Changing a nanobody against pyridoxine/pyridoxamine 5'-phosphate oxidase

The target, pyridoxine/pyridoxamine 5'-phosphate oxidase from Burkholderia pseudomallei: MTTLADLRTNYSRASLDAADVNPNPFVQFDVWFKEALDAQLPEPNTMTLATVDESGRPSARIVLIKGADERGFVFFTNYESRKGRELAHNPNAALLFYWIELERQVRVEGRIEKTSEEESDRYFASRPLGSRIGAWASEQSAVIESRALLEAREKEIGARFGENPPRPPHWGGYRLVPSSIEFWQGRPSRLHDRLLYTRDAASASGWKIARLAP

The starting binder, a 123-residue nanobody: EVQLLESGGGEVQPGGSLRLSCAASGFVFDIYAMSWYRQAPGKQREWVSTISSDGSTNYAESVKGRFTISRDNAKNTLYLQMSSLRAEDTAVYYCAKPQYFYGSSSPDDVSYWGQGTLVTVKP

A model of the two together, with the target as the first chain:
């Protein structure tokens, strides 16, 4: 019988070796994501997005992963937010998944591109009505005078569009196209396992794996 | 590599039943929503049904009450139980893996398709 505590203990003590991982880093990510879900980690789909402004200063915040395949890691946001403005100037970004209960991290570096208008429209339409109205009503990262102003904007937007608001042009998807993906497994010995995938056109998977020093 | 292999199609009389299967490999099956689509001759591929990783189901209005989607995560297999079949259900049925973890009703969000299995409901 395997309890939740047993699952978390087993994964947090696991080793990570190149011979045992999938040569496709997106499949390997899905294996670890499933293990986080099976261990019932809170919000395992959260990730830190690091961006850089035009003067070279970094900033970071939490975003939610919506998918990951060979095209990249996808999330949706307000393009005019601070993160959106920074990505418009500098598309280089990093993602960090931190699954502390399993002693695991996934570290992704690459370049950001927008998803297509059609992809963004389809995802927007799938969201609850309140979320769709809220995307119109608020300017993320902007200073506003009060919550009452935000509530008035939501009421105005609801009256304007009813139950079928279209996607605002400032709201949509980003895809980070990775140049590298690192899987990090903590070990009781403090000699942690680190496997770095980088692009390799000569490889059948398109990726090569190197072990990094802890 | 991702593979989706459909089976179970065939000819059936109106009102009859068929059970379609899709054997999946090459990806972590149970974290994705999975879908069935169909394409009648001369028509565009249309969504039939989706089952989420947690077992929640959705159906196109044209099949609601007649078709049941299910999955067996231990066997990496997706199923579609079709009953009360009608002539308009004649189509090639495709198993589909989406781009995103959640499901959608759009073929444009599909990352991988099966080769399809033909269902013919005799007039």
């Amino acid at each position: 019988m395997t309890t939740l505590a047993d699952l978390r203990t087993n994964y947090s003590r696991a080793s990570l070796d190149a011979a045992d991982v999938n040569p496709n880093p997106f499949v390997q990510f899905d294996v670890w994501f499933k293990e986080a879900l099976d261990a019932q980690l809170p919000e395992p789909n959260t990730m830190t997005l690091a961006t850089v402004d035009e003067s070279g200063r970094p900033s970071a915040r939490i975003v939610l992963i919506k998918g990951a395949d060979e095209r990249g890691f996808v999330f949706f946001t307000n393009y005019e937010s601070r993160k959106g403005r920074e990505l418009a100037h500098n598309p280089n970004a990093a993602l960090l998944f931190y699954w502390i209960e399993l002693e695991r991290q996934v570290r992704v570096e690459g370049r950001i591109e927008k998803t297509s208008e059609e992809e963004s429209d389809r995802y927007f339409a799938s969201r609850p009505l309140g979320s769709r109205i809220g995307a119109w009503a608020s300017e993320q990262s902007a200073v506003i005078e009060s919550r009452a102003l935000l509530e008035a904007r939501e009421k105005e937007i609801g009256a304007r569009f009813g139950e079928n608001p279209p996607r605002p042009p400032h709201w949509g998807g980003y895809r980070l196209v990775p140049s590298s993906i690192e899987f990090w497994q903590g070990r009781p010995s403090r000699l942690h396992d680190r496997l770095l995938y980088t692009r390799d056109a000569a490889s059948a998977s398109g990726w090569k794996i190197a072990r990094l020093a802890p | 590599e991702v593979q989706l292999l459909e089976s179970g199609g065939g000819e059936v009389q109106p009102g009859g039943s068929l059970r379609l299967s899709c054997a999946a490999s090459g990806f972590v099956f149970d974290i994705y929503a999975m879908s069935w689509y169909r394409q009648a001759p001369g028509k565009q591929r249309e969504w039939v049904s989706t089952i989420s990783s947690d077992g929640s189901t959705n159906y196109a209005e044209s099949v609601k009450g007649r078709f049941t989607i299910s999955r067996d995560n231990a066997k990496n297999t997706l199923y579609l139980q079709m009953s009360s079949l009608r002539a308009e259900d004649t189509a090639v049925y495709y198993c589909a893996k989406p781009q995103y973890f959640y499901g959608s009703s759009s073929p444009d969000d599909v990352s991988y398709w099966g080769q399809g299995t033909l269902v013919t409901v005799k007039p």

The site spans a target helix carrying Asp30, Val31 and Lys34, strands and loops around Lys66 and Arg71, and another helix carrying Glu119, Arg122 and Tyr123. The binder's CDR1 loop meets the first helix, and CDR3 covers the rest. Numbering runs sequentially along each chain and follows no antibody scheme.

Every structure and outcome here comes from a computer prediction of the interface, not from measurement. Each design is made from, and compared with, the best so far, called the template.

1. Q: What does p.Val28Asn/p.Phe101Tyr do? A: Computed binding goes down. In the template, binder Val28 rests against target Asp30, Val31 and Lys34, while binder Phe101 meets target Phe33, Ile65 and Gly67. Both changes add polarity, which may disturb this packing, but the design has no reliable pose and neither change can be singled out.

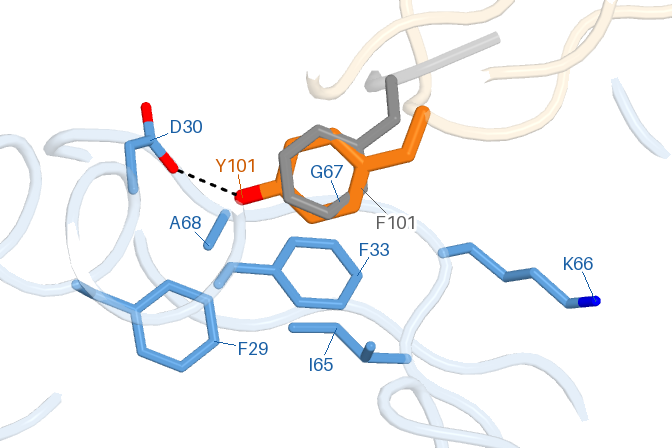
The p.Phe101Tyr change, with the old side chain gray, the new one orange, and target residues including Phe33, Ile65 and Gly67 blue. Each close-up shows one of several predicted models, with close polar atoms joined by dashes; the text follows the consensus of the predictions, so the two can differ.

2. Q: How does p.Asp30Asn/p.Ile31Asp fare? A: It ranks lower, with its placement uncertain. Binder Asp30 forms a salt bridge with target Lys34, and binder Ile31 lies against target Asp30, Lys34 and Leu37. Neutralizing the bridging acid, or replacing a hydrophobic side chain with an acid, could each be costly.

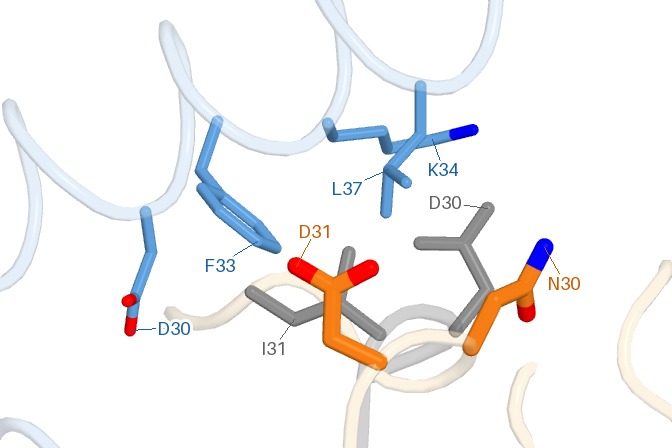
The p.Asp30Asn/p.Ile31Asp changes beside target Asp30, Phe33, Lys34 and Leu37.

3. Q: What happens with p.Val28Arg? A: Predicted affinity decreases. Arginine could in principle pair with target Asp30, but no dependable pose emerges. A long, charged side chain probably fits this helix surface less well than compact valine.

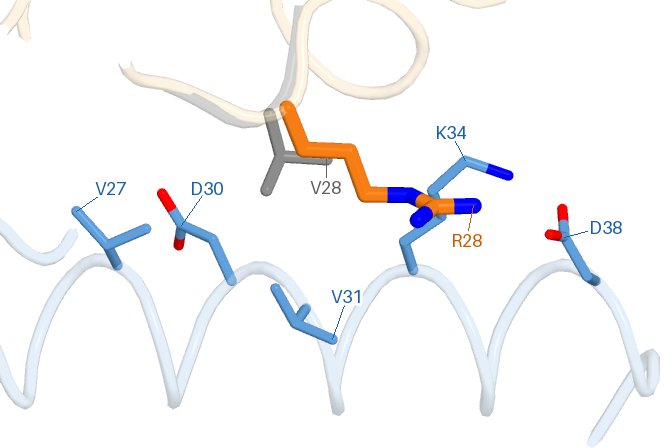
The p.Val28Arg change overlaid on the template's pose, near target Asp30, Val31 and Lys34.

4. Q: And p.Val28Leu? A: It comes out behind in the prediction, without a settled pose. Leucine keeps valine's hydrophobic character, so size or branching seems to matter against target Val31 and its neighbors.

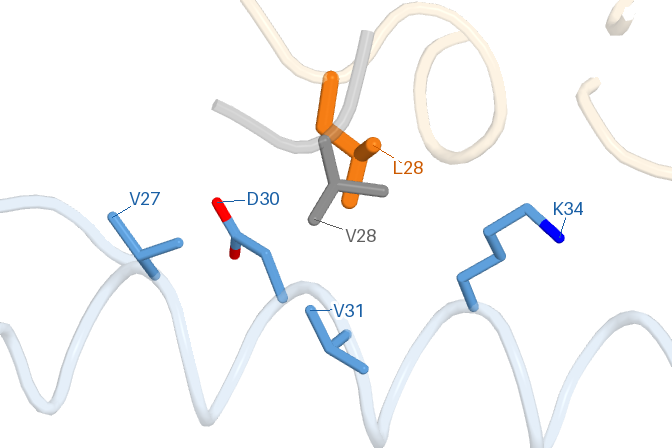
The p.Val28Leu change with target Val27, Asp30, Val31 and Lys34.

5. Q: What follows from p.Gln99Arg? A: The modelled interface improves, and this becomes the template. In CDR3, Gln99's hydrogen bonds to target Arg71 and Arg175 give way to a positive charge near target Arg71 and Arg122, which would normally repel. Binder Tyr100 gains packing against target Gly67, but the contacts do not readily explain the gain.

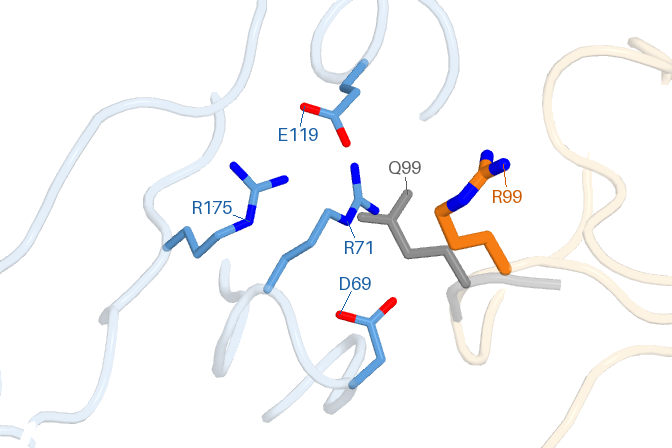
The p.Gln99Arg change among target Asp69, Arg71, Glu119 and Arg175.

6. Q: What is the effect of p.Tyr102Val? A: Computed binding goes down sharply, leaving no trustworthy pose. Binder Tyr102 lies against target Lys66 and Tyr123, and valine is probably too short to replace the ring's broad surface.

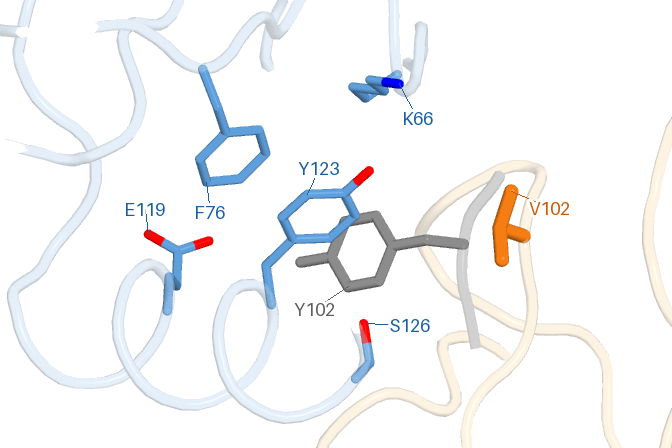
The p.Tyr102Val change near target Lys66, Phe76 and Tyr123.

7. Q: Where does p.Val28Asp/p.Tyr102Ile land? A: It ranks far lower and cannot be placed reliably. One change puts an acid where valine touches target Asp30, and the other removes the ring beside target Lys66 and Tyr123. Either could be responsible.

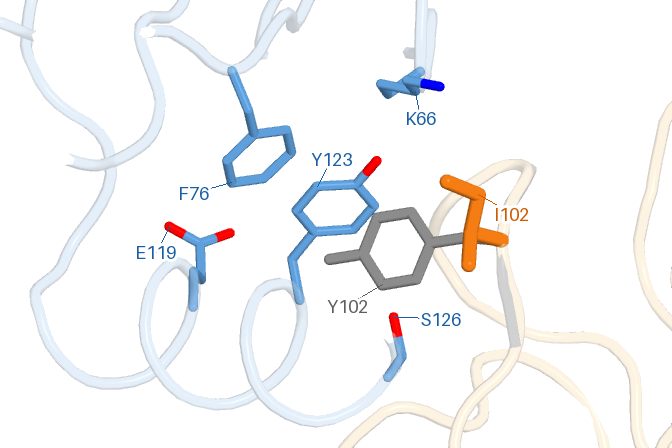
The p.Tyr102Ile change overlaid on the template's pose, near target Lys66, Phe76 and Tyr123.

8. Q: What about p.Val28Ile/p.Arg99Lys? A: Predicted affinity decreases greatly. Isoleucine adds one carbon beside target Asp30 and Lys34, and lysine keeps the positive charge near target Arg71. Similar chemistry is apparently not enough at one or both positions, though the pose is too uncertain to say why.

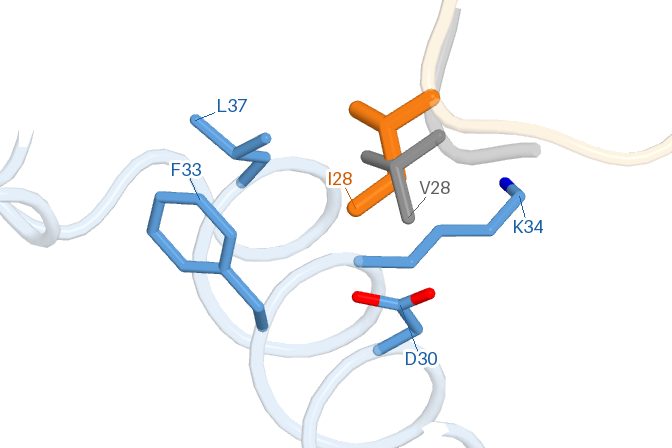
The p.Val28Ile change beside target Asp30, Phe33, Lys34 and Leu37.

9. Q: How does p.Gly103Leu compare? A: It comes out ahead in the prediction and is carried forward. Both residues only graze target Ser126, so the effect may be indirect, perhaps through a less flexible CDR3. Binder Tyr32 and Tyr100 gain packing against target Asp30 and Lys66, respectively. Target Arg122 gains a salt bridge with binder Asp108 and is no longer close to binder Arg99, although binder Ile31 loses contact with target Phe33.

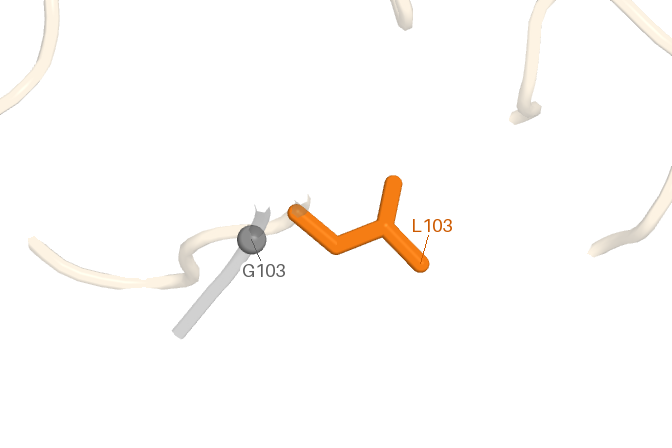
The p.Gly103Leu change, with no target residue near enough to draw.

10. Q: What does p.Arg99Gln/p.Tyr102Phe do? A: The modelled interface deteriorates. Phenylalanine retains the contacts with target Lys66 and Tyr123, and glutamine hydrogen-bonds to target Ala68, Glu119 and Arg175. However, binder Tyr100 loses its contacts with target Lys66 and Arg71, and binder Asp108 its salt bridge to target Arg122. Design 5 suggests that the return to glutamine contributes, but the missing hydroxyl may too.

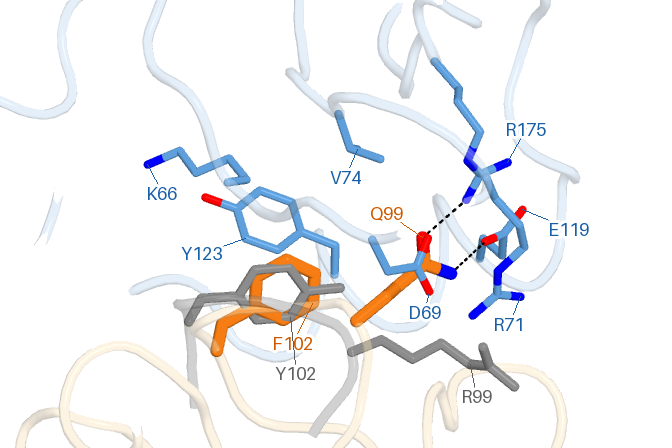
The p.Arg99Gln/p.Tyr102Phe changes with target Lys66, Arg71, Glu119, Tyr123 and Arg175.

11. Q: What happens with p.Tyr100Leu? A: Computed binding goes down steeply, and the pose becomes unclear. Binder Tyr100 sits against target Lys66 and Val74 while hydrogen-bonding to target Arg71 and Glu119. With neither ring nor hydroxyl, leucine probably cannot do both jobs.

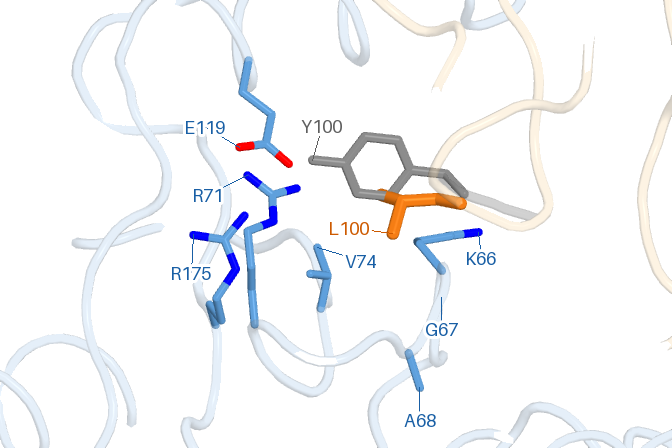
The p.Tyr100Leu change among target Lys66, Arg71, Val74 and Glu119.

12. Q: How does p.Val28Thr/p.Ile31Phe fare? A: It comes out far behind in the prediction. Both template residues touch target Asp30 and Lys34. Threonine adds polarity and phenylalanine adds bulk, either of which might upset that fit, but there is no firm pose to check.

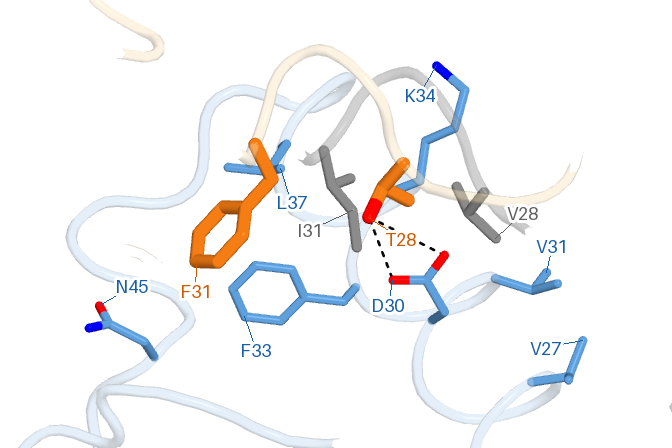
The p.Val28Thr/p.Ile31Phe changes near target Asp30, Val31, Lys34 and Leu37.

13. Q: And p.Arg99Trp? A: Predicted affinity decreases sharply, with no convincing placement. Binder Arg99 packs against target Arg71 despite their shared charge, and a rigid, bulky indole may not fit where the flexible arginine does.

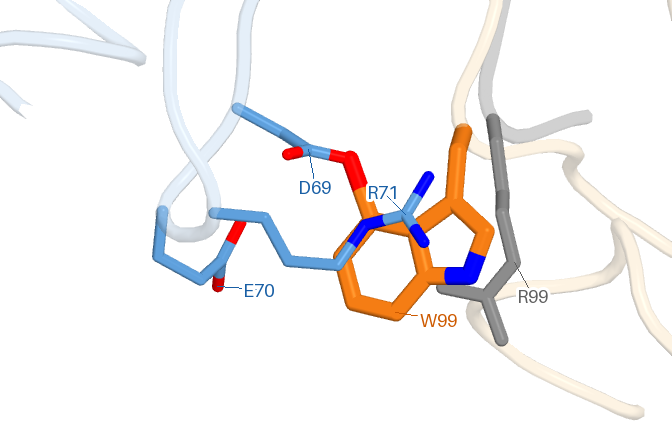
The p.Arg99Trp change beside target Asp69, Glu70 and Arg71.

14. Q: What follows from p.Ser106Tyr/p.Asp108Glu? A: Computed binding goes up, and both changes enter the template. Tyrosine lies against target Arg122, which serine only brushes, while glutamate trades aspartate's salt bridge for packing on that same arginine. Binder Phe101 also gains contact with target Phe29 and Ala68. Aromatic rings often pair well with arginine, but the credit cannot be divided here.

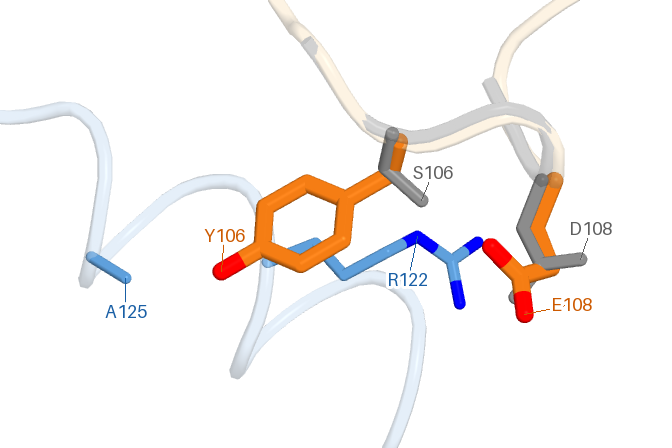
The p.Ser106Tyr/p.Asp108Glu changes with target Arg122 and Ala125.

15. Q: Where does p.Tyr100Arg/p.Tyr106Glu land? A: It ranks much lower and lacks a reliable pose. The new charges look complementary to target Glu119 and Arg122, yet they apparently cannot make up for the rings that cover target Lys66, Val74 and Arg122.

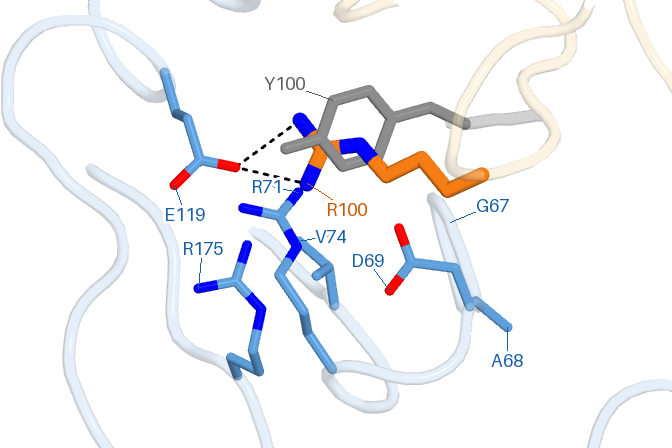
The p.Tyr100Arg change among target Asp69, Arg71, Val74 and Glu119.

16. Q: What about p.Tyr100Leu/p.Glu108Asp? A: The modelled interface deteriorates badly. Aspartate restores the salt bridge to target Arg122, but leucine contacts target Phe29 and the Ala68 backbone in place of Lys66, Val74 and Glu119. Binder Arg99 also loses its packing against target Arg71. Given design 11, losing the tyrosine is the likelier cause.

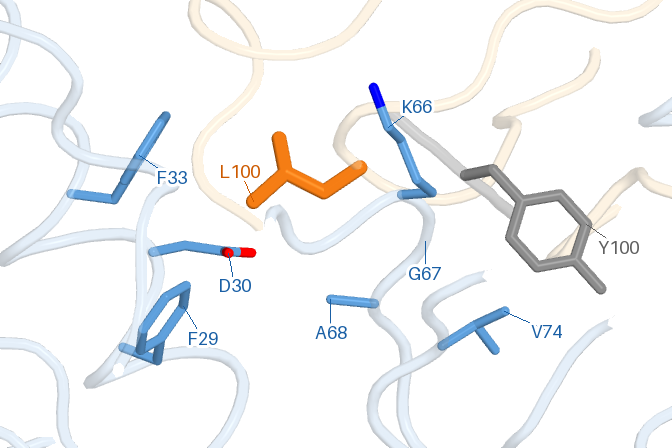
The p.Tyr100Leu change near target Phe29, Lys66, Ala68 and Val74.

17. Q: What is the effect of p.Asp109Asn? A: Predicted affinity decreases steeply, and the pose is unresolved. Binder Asp109 packs against target Arg122 and forms a salt bridge with it. Asparagine is similar in size but neutral, which points to the charge as the important feature.

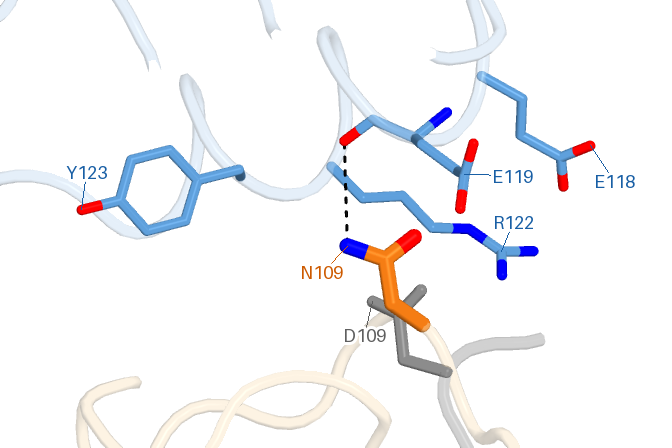
The p.Asp109Asn change beside target Glu119, Arg122 and Tyr123.

18. Q: How does p.Tyr106Asp compare? A: It ranks far lower. Aspartate still touches target Arg122 but forms no salt bridge, and binder Phe101 loses its contacts with target Phe29 and Ala68. The tyrosine may therefore help seat the wider loop as well as cover the arginine.

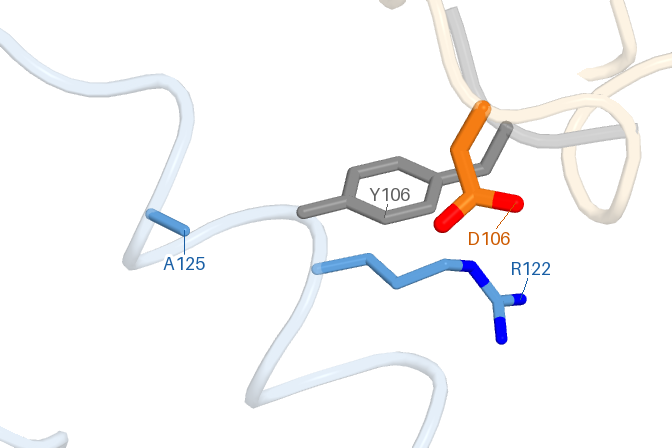
The p.Tyr106Asp change with target Arg122 and Ala125.

The best overall is design 14, which carries p.Gln99Arg/p.Gly103Leu/p.Ser106Tyr/p.Asp108Glu. It ranks far higher than the start, although its interface is predicted with only moderate confidence.

Its sequence: EVQLLESGGGEVQPGGSLRLSCAASGFVFDIYAMSWYRQAPGKQREWVSTISSDGSTNYAESVKGRFTISRDNAKNTLYLQMSSLRAEDTAVYYCAKPRYFYLSSYPEDVSYWGQGTLVTVKP

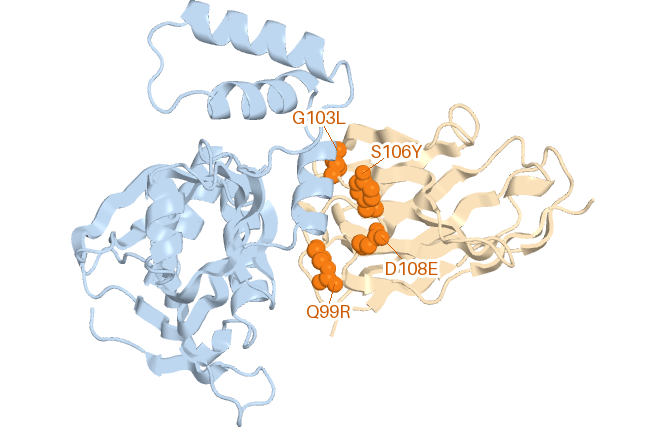
The whole final complex, with the target pale blue, the binder pale orange, and side chains that differ from the start as orange spheres.

Against the target helix around Lys34, the predictions favor the original CDR1: compact Val28, acidic Asp30 and aliphatic Ile31, with Tyr32 hydrogen-bonding to target Asp30. Of these, only Val28 is tested alone.

Across the target's central strands, they favor an aromatic run of binder Tyr100, Phe101 and Tyr102, with a backbone hydrogen bond from Phe101 to target Lys66. Arginine at binder position 99 and leucine at 103 also help, for reasons the direct contacts leave unclear. Around target Arg122, the preferred binder residues are an aromatic Tyr106 and a negatively charged Asp109, alongside Glu108, whose own contribution is unknown.

On the binder, the predictions argue against enlarging Val28, putting tryptophan at 99, replacing the CDR3 tyrosines with aliphatic or charged side chains, and neutralizing Asp109.